# Minibinder mutations against a Pseudomonas type III secretion protein

Target, a Pseudomonas type III secretion protein: MLASRSLTLTPNRSTVNEPLLRREVLAQSLLAEELLDDARAQAQAIFDTAQAEVQALRQRCEAEARAEVWKQAQGLLDDLRQQREVTLASIVEAAQELVQQALEIVLDELPDDKKVSAVLRQLTLAISNEESALIYCHPDQLTQLAHSLQEQGQRGWTLRGEPSLAPDALSLRTEQGDFSLSWSALQQHIWP

Starting binder: MSEEELRRRARRYLDELSRAVMDILFSGRYSLEEMGRLVRREAKRAIEEIARAFVEHEREQRR

The two are predicted to dock like this:
Amino acid sequence: MLASRSLTLTPNRSTVNEPLLRREVLAQSLLAEELLDDARAQAQAIFDTAQAEVQALRQRCEAEARAEVWKQAQGLLDDLRQQREVTLASIVEAAQELVQQALEIVLDELPDDKKVSAVLRQLTLAISNEESALIYCHPDQLTQLAHSLQEQGQRGWTLRGEPSLAPDALSLRTEQGDFSLSWSALQQHIWP
Amino acid sequence: MSEEELRRRARRYLDELSRAVMDILFSGRYSLEEMGRLVRREAKRAIEEIARAFVEHEREQRR
């Protein structure tokens, strides 16, 4: 092994110089290989770090992209929910209007005999077991009232016309007091 | 459900309501307070059935 830095140029030369030169060349060669190995290791470490940073950046970009998509999707879902709420309220309002109109038709378009009969039944229920009473209606309703009284089995009641009564009203006078009811009042109580 | 079927169901529910109301008013079985309660109950039922039918129709049309 060469122990000195001196380079011997003489062939078959000084044994000391030849071995020393060969040792020095080998020592420099080994140092150079160590420097190259260190440089390669540093280069590999830089590459590995850069590759890890690229993967981390990629994962972060993907996560941010997914979060943005979800944020926009949540906005659309919120808009759809609100639109659904408005639509459901509209449906309920339309159903209420349909039912209101149906009830108005049923209640307002009834024949007068049906209206008189319904009012009479309610007055009879309110004062059950009265043996005699005086009942008033508008003169135009006398025939219908008489018919309804016969149908309901009321035989002790006296009918009289009262022009001041509304055409849809009955007034009943008994010993217990006076009771009156109109179809309008009954209708308003059933469906205000 | 089709729009034609929706209309048939709504008509059926309104007809059922009308018949129930006529029975309540003219059967002679109910006081005025009872009549009011029963009519409001039947009306509420009809509203719910019609609204439910319309919701079912809207869901199927969006698919």

All structures and binding outcomes below were predicted by computation, and none was measured.

## 1. Leu32→Met and Gly36→Ala

Both mutations lay in the binder's second helix. Leu32 contacted target Leu186 and His189 and made a backbone hydrogen bond to Gln122, while Gly36 grazed His189 and Ile190. The predicted consequence was a gain in binding, and this candidate became the parent sequence. Met32 kept those contacts and also packed against target Gln122, and Ala36 settled against Ile190. Methionine's reach or alanine's helix-favoring methyl group may have helped.

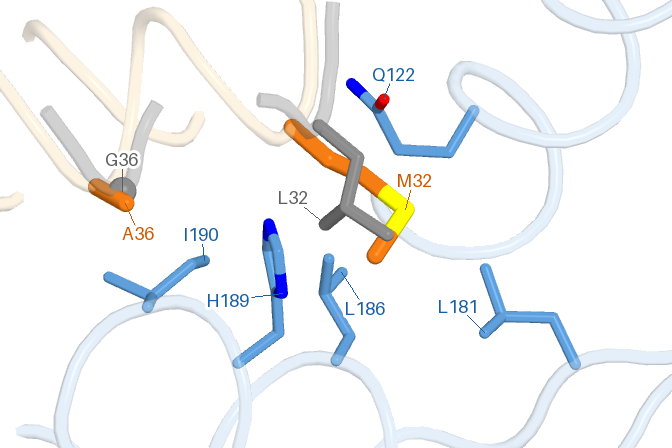
Leu32→Met and Gly36→Ala near target Gln122, Leu186, His189 and Ile190, with old side chains gray, new ones orange and target residues blue. Throughout, dashed lines are the polar contacts of just the one model drawn; the text counts only contacts that most of the models share.

## 2. Ala43→Lys and Ile50→Val

Further along that helix, Ala43 rested on target Trp191 and Ile50 on target Ala95. The mutations were predicted to leave binding about unchanged, so the parent sequence stayed. Lys43 kept Trp191, reached target Leu103 and hydrogen-bonded to Gln100, while Val50 still met Ala95. The added contacts brought no net benefit.

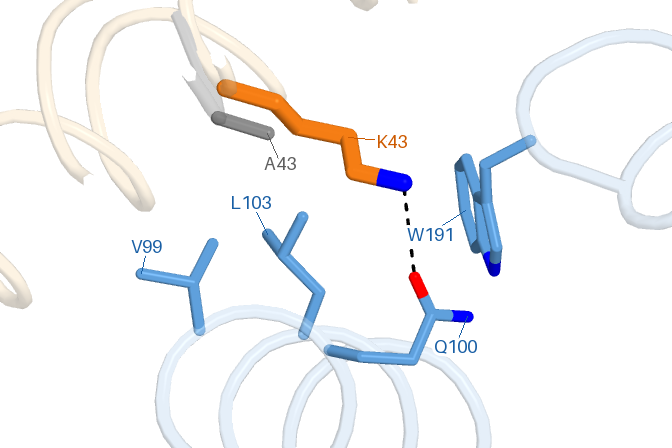
Ala43→Lys with target Val99, Gln100, Leu103 and Trp191.

## 3. Met35→Lys and Arg59→Trp

In the second helix, Met35 lay against target Gln122 and Ile190, whereas Arg59 had no stable partner. With these mutations, predicted affinity fell sharply, and both were discarded. No reliable binding arrangement emerged. Placing a charge against hydrophobic Ile190 was a plausible cause, although Trp59 could have contributed.

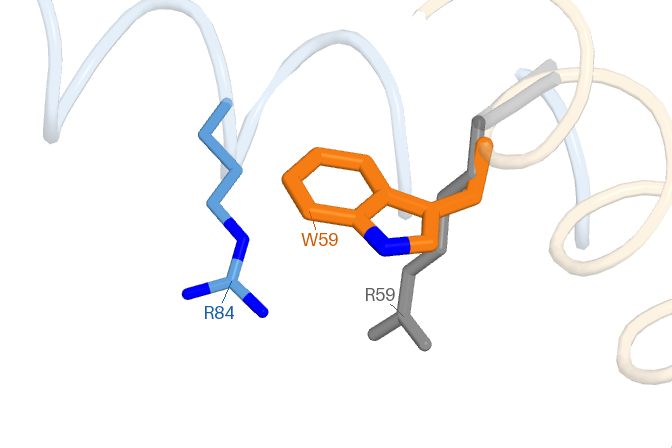
Arg59→Trp near target Arg84, with the variant overlaid on the earlier design's pose.

## 4. Ala36→Trp and Ile47→Leu

Binder Ala36 touched target Ile190, and Ile47 spanned target Ala95, Gln96 and Val99. The candidate's computed affinity was far lower than that of the parent sequence, which was retained. The binder could not be placed with confidence. Tryptophan may have overfilled a space suited to alanine, or leucine's different branching may have fitted poorly.

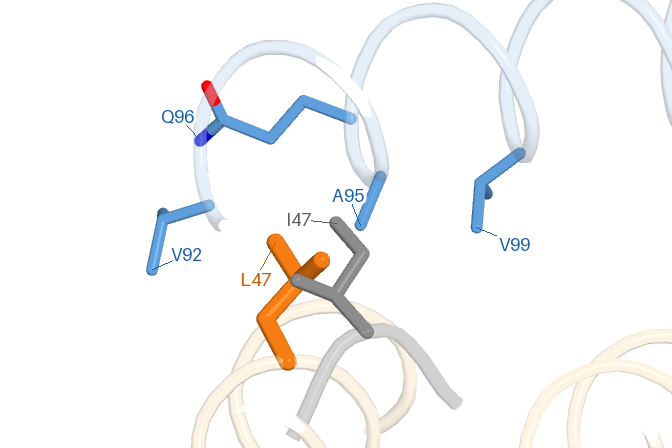
Ile47→Leu with target Val92, Ala95, Gln96 and Val99.

## 5. Leu14→Lys and Ile50→Leu

Leu14, in the binder's first helix, contacted target Val99, and Ile50 contacted target Ala95. Together the mutations shifted predicted binding very unfavorably and were dropped. The modelled complex was uncertain. Charged lysine facing nonpolar Val99 seemed the likelier problem, but it was not tested alone.

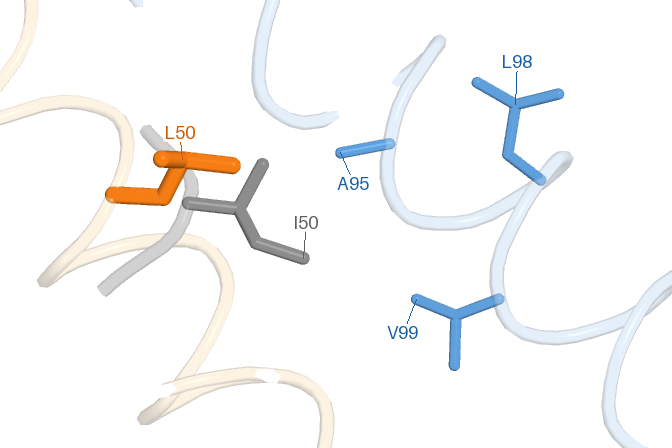
Ile50→Leu with target Ala95, Leu98 and Val99.

## 6. Glu33→Gln and Ala51→Trp

In the second helix, Glu33 hydrogen-bonded to target His189, and Ala51 brushed target Ile91 and Ala95. Predicted affinity was sharply down, leaving the parent sequence in place. No dependable complex was obtained. The large indole may have crowded the target helix, and removing the acid beside His189 may also have mattered.

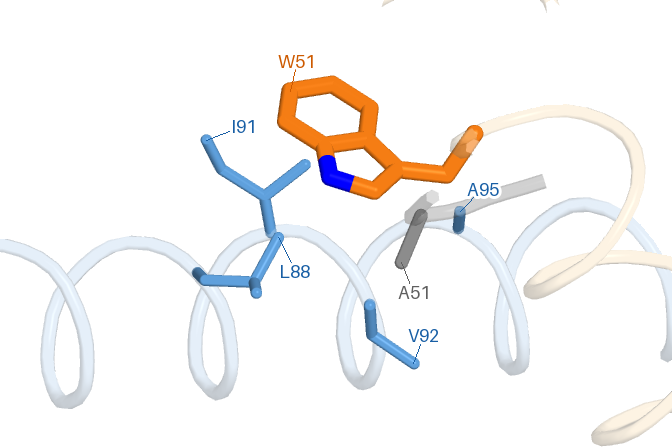
Ala51→Trp with target Leu88, Ile91, Val92 and Ala95.

## 7. Ile47→Thr

Binder Ile47 lay across target Ala95, Gln96 and Val99. The modelled result was a gain in binding, and Thr47 entered the parent sequence. Threonine kept Ala95 and Gln96 but gave up Val99, so added contact did not explain the improvement. A smaller side chain, still branched at its β-carbon, may have let the helices sit together more easily.

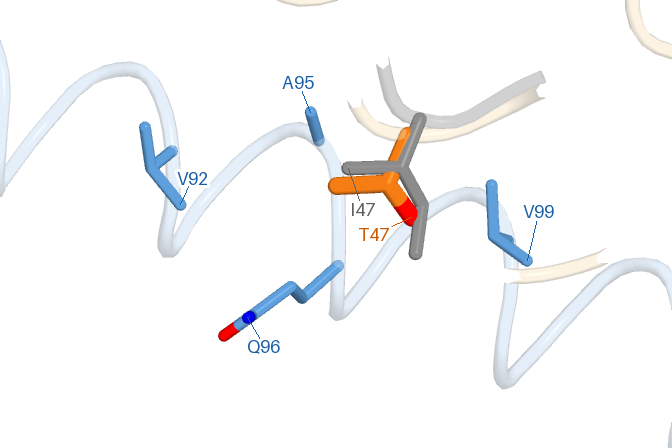
Ile47→Thr with target Val92, Ala95, Gln96 and Val99.

## 8. Leu17→Val and Met32→Leu

First-helix Leu17 touched target Leu103. Binder Met32 now contacted target Gln122, Leu181, Leu186 and His189, with a backbone hydrogen bond to His189. The pair was predicted to weaken binding and was not kept. Val17 still met Leu103, while Leu32 gained target Ile190, moved its backbone bond to Gln122 and lost packing against Gln122 and Leu181. Leucine's shorter reach was a possible cause.

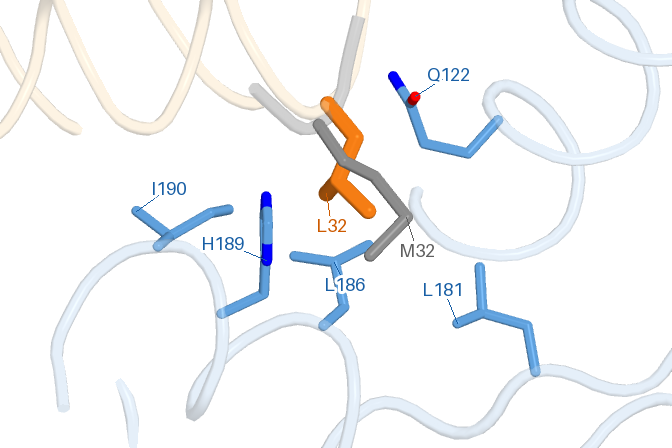
Met32→Leu with target Gln122, Leu181, Leu186, His189 and Ile190.

## 9. Phe26→Glu and Thr47→Leu

First-helix Phe26 nestled against target Leu110, Lys114 and Ala118, and Thr47 against target Ala95 and Gln96. Expected affinity fell steeply, and the parent sequence stood. Glu26 formed a salt bridge with Lys114 but lost the ring's packing, and binder Met22 lost target Leu110. Leu47 kept threonine's partners. The ion pair probably could not replace the nonpolar contact, although Leu47 had now appeared in two poorly performing candidates.

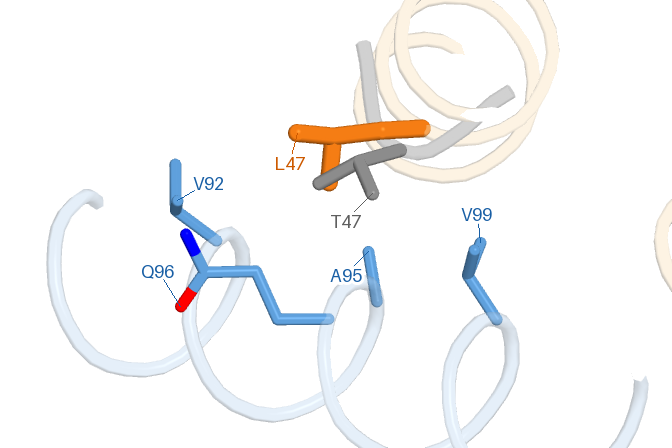
Thr47→Leu with target Val92, Ala95, Gln96 and Val99.

## 10. Ser18→Met and Met32→Thr

First-helix Ser18 only skimmed target Val106, while Met32 contacted target Gln122, Leu181, Leu186 and His189. The candidate's predicted affinity was lower, so it was set aside. Met18 packed against Val106, and Thr32 hydrogen-bonded to Gln122 but no longer reached Leu181. As with leucine, this suggested that length mattered at position 32, though neither replacement was isolated.

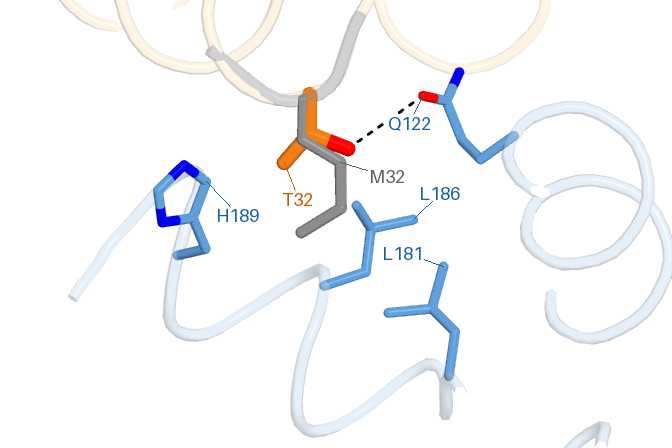
Met32→Thr with target Gln122, Leu181, Leu186 and His189.

## 11. Leu25→Ile

First-helix Leu25 made marginal contact with target Leu107, Trp183 and Ile190. The mutation left predicted binding roughly where it was, and the parent sequence was kept. Ile25 sat more closely against Trp183 and Ile190, but binder Met22 lost target Leu110. These effects may have cancelled.

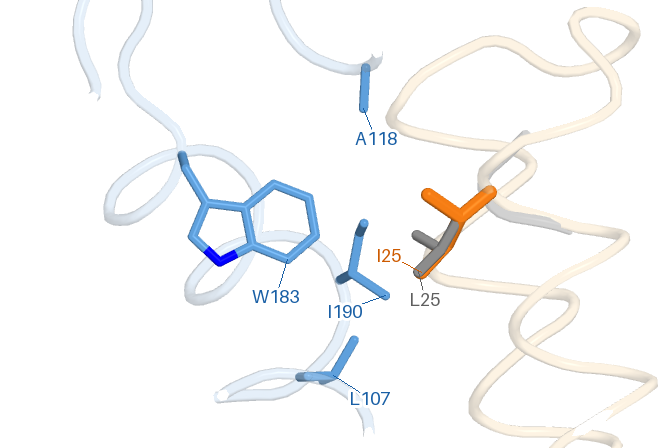
Leu25→Ile with target Leu107, Ala118, Trp183 and Ile190.

## 12. Leu14→Phe and Met22→Leu

In the first helix, Leu14 contacted target Leu98 and Val99, and Met22 contacted target Leu110. Computed affinity was far down, and the candidate was rejected. Phe14 added target Ala102 to its partners, and Leu22 kept Leu110. The contacts did not explain the loss, though the rigid ring may have been too bulky.

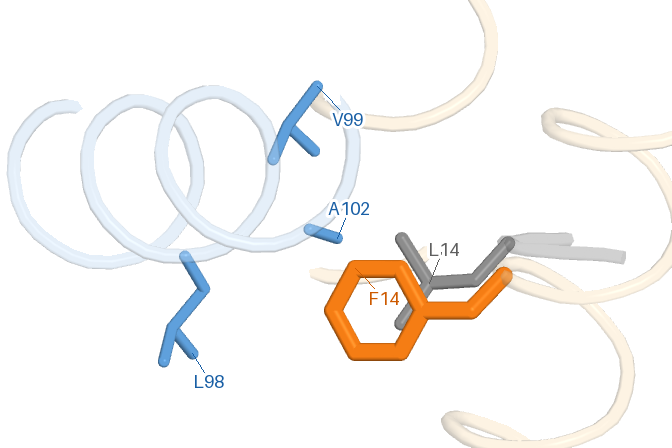
Leu14→Phe with target Leu98, Val99 and Ala102.

## 13. Met22→Leu and Glu33→Asp

Binder Met22 rested on target Leu110, and Glu33 hydrogen-bonded to target His189. The predicted effect was a gain in binding, and both mutations joined the parent sequence. Leu22 shifted to target Val106, Asp33 preserved the hydrogen bond, and binder Val39 lost target Ile190. The shorter side chains may have been easier to hold in place. Leu22's presence here pointed to Phe14 as the previous candidate's liability.

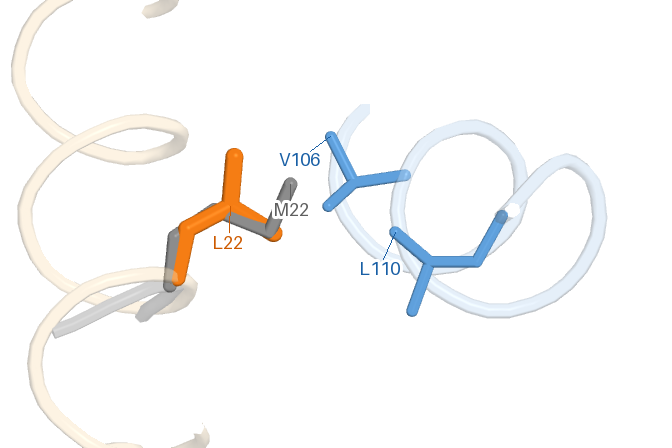
Met22→Leu with target Val106 and Leu110.

## 14. Leu22→Ile and Ala51→Gly

Binder Leu22 packed against target Val106, and Ala51 lightly touched target Ile91, Val92 and Ala95. The mutations were predicted to weaken binding greatly and were not carried forward. Ile22 only grazed Val106 and Leu110, and Gly51 lost Val92, although binder Val39 and Arg40 gained target Ile190 and Trp191, respectively. Looser packing at position 22 or helix destabilization by glycine could have been responsible.

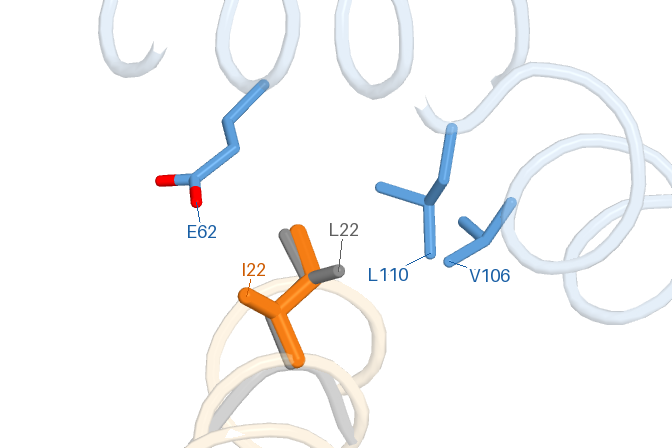
Leu22→Ile with target Glu62, Val106 and Leu110, with the old binder overlaid on the new pose.

## 15. Leu17→Val and Arg19→Asp

In the first helix, Leu17 contacted target Val99 and Leu103, while Arg19 had no persistent partner. Predicted affinity rose, and this candidate became the parent sequence. Val17 only brushed Leu103, Asp19 stayed off the interface, and binder Leu22 added target Leu110. The smaller valine or the charge reversal may have adjusted how the helix sat. Tolerance of Val17 here also suggested that Leu32 had caused the loss in candidate 8.

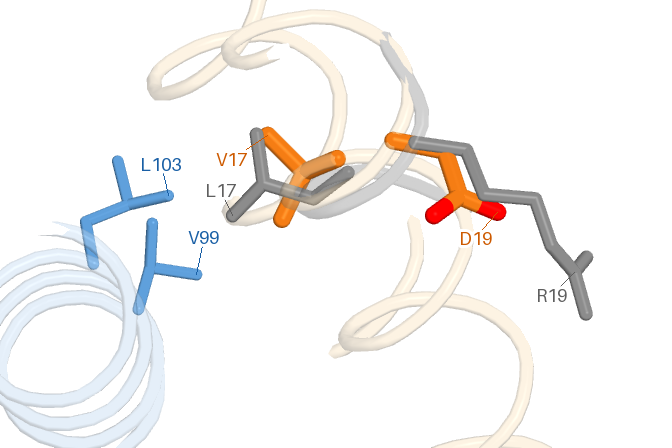
Leu17→Val and Arg19→Asp with target Val99 and Leu103.

## Best design and target preferences

Candidate 15 was the best design, with a confidently modelled interface and far better predicted binding than the starting binder. It carried Leu17→Val, Arg19→Asp, Met22→Leu, Leu32→Met, Glu33→Asp, Gly36→Ala and Ile47→Thr.

Final binder: MSEEELRRRARRYLDEVSDAVLDILFSGRYSMDEMARLVRREAKRATEEIARAFVEHEREQRR

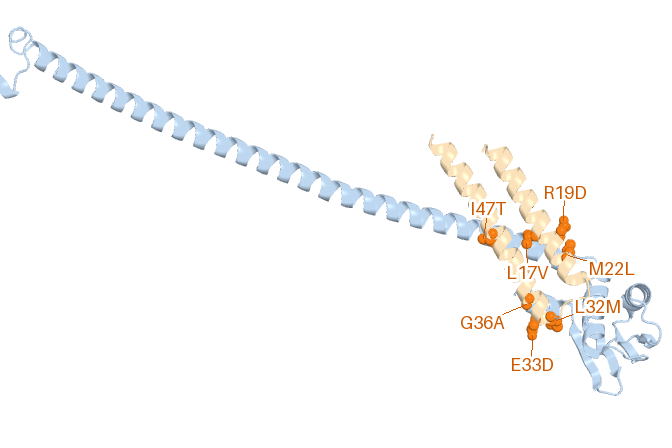
The final complex, with the target pale blue, the binder pale orange and side chains that differ from the start as orange spheres.

The predictions favored a largely nonpolar interface. On the binder's first helix, aliphatic Leu14, Val21 and Leu22 covered the target from Leu98 to Leu110. Leucine or isoleucine at position 25 met target Trp183 and Ile190, and aromatic Phe26 met Leu110, Lys114 and Ala118.

On the second helix, the predictions favored long, flexible methionines at positions 32 and 35 around target Gln122, and an acid at 33 beside His189. Small residues suited positions 36, 47 and 51, with Thr47 the only gain traced to a single mutation. Binder Val39 and Ala43 covered target Trp191, while Ile50 and Phe54 met Ala95 and Ile91.

Judging from paired mutations, the predictions disfavored charges at binder positions 14, 26 and 35, aromatic bulk at 14, 36 and 51, shorter residues at 32, leucine at 47, and isoleucine at 22 combined with glycine at 51. Side-chain fit appeared to matter more than added contacts.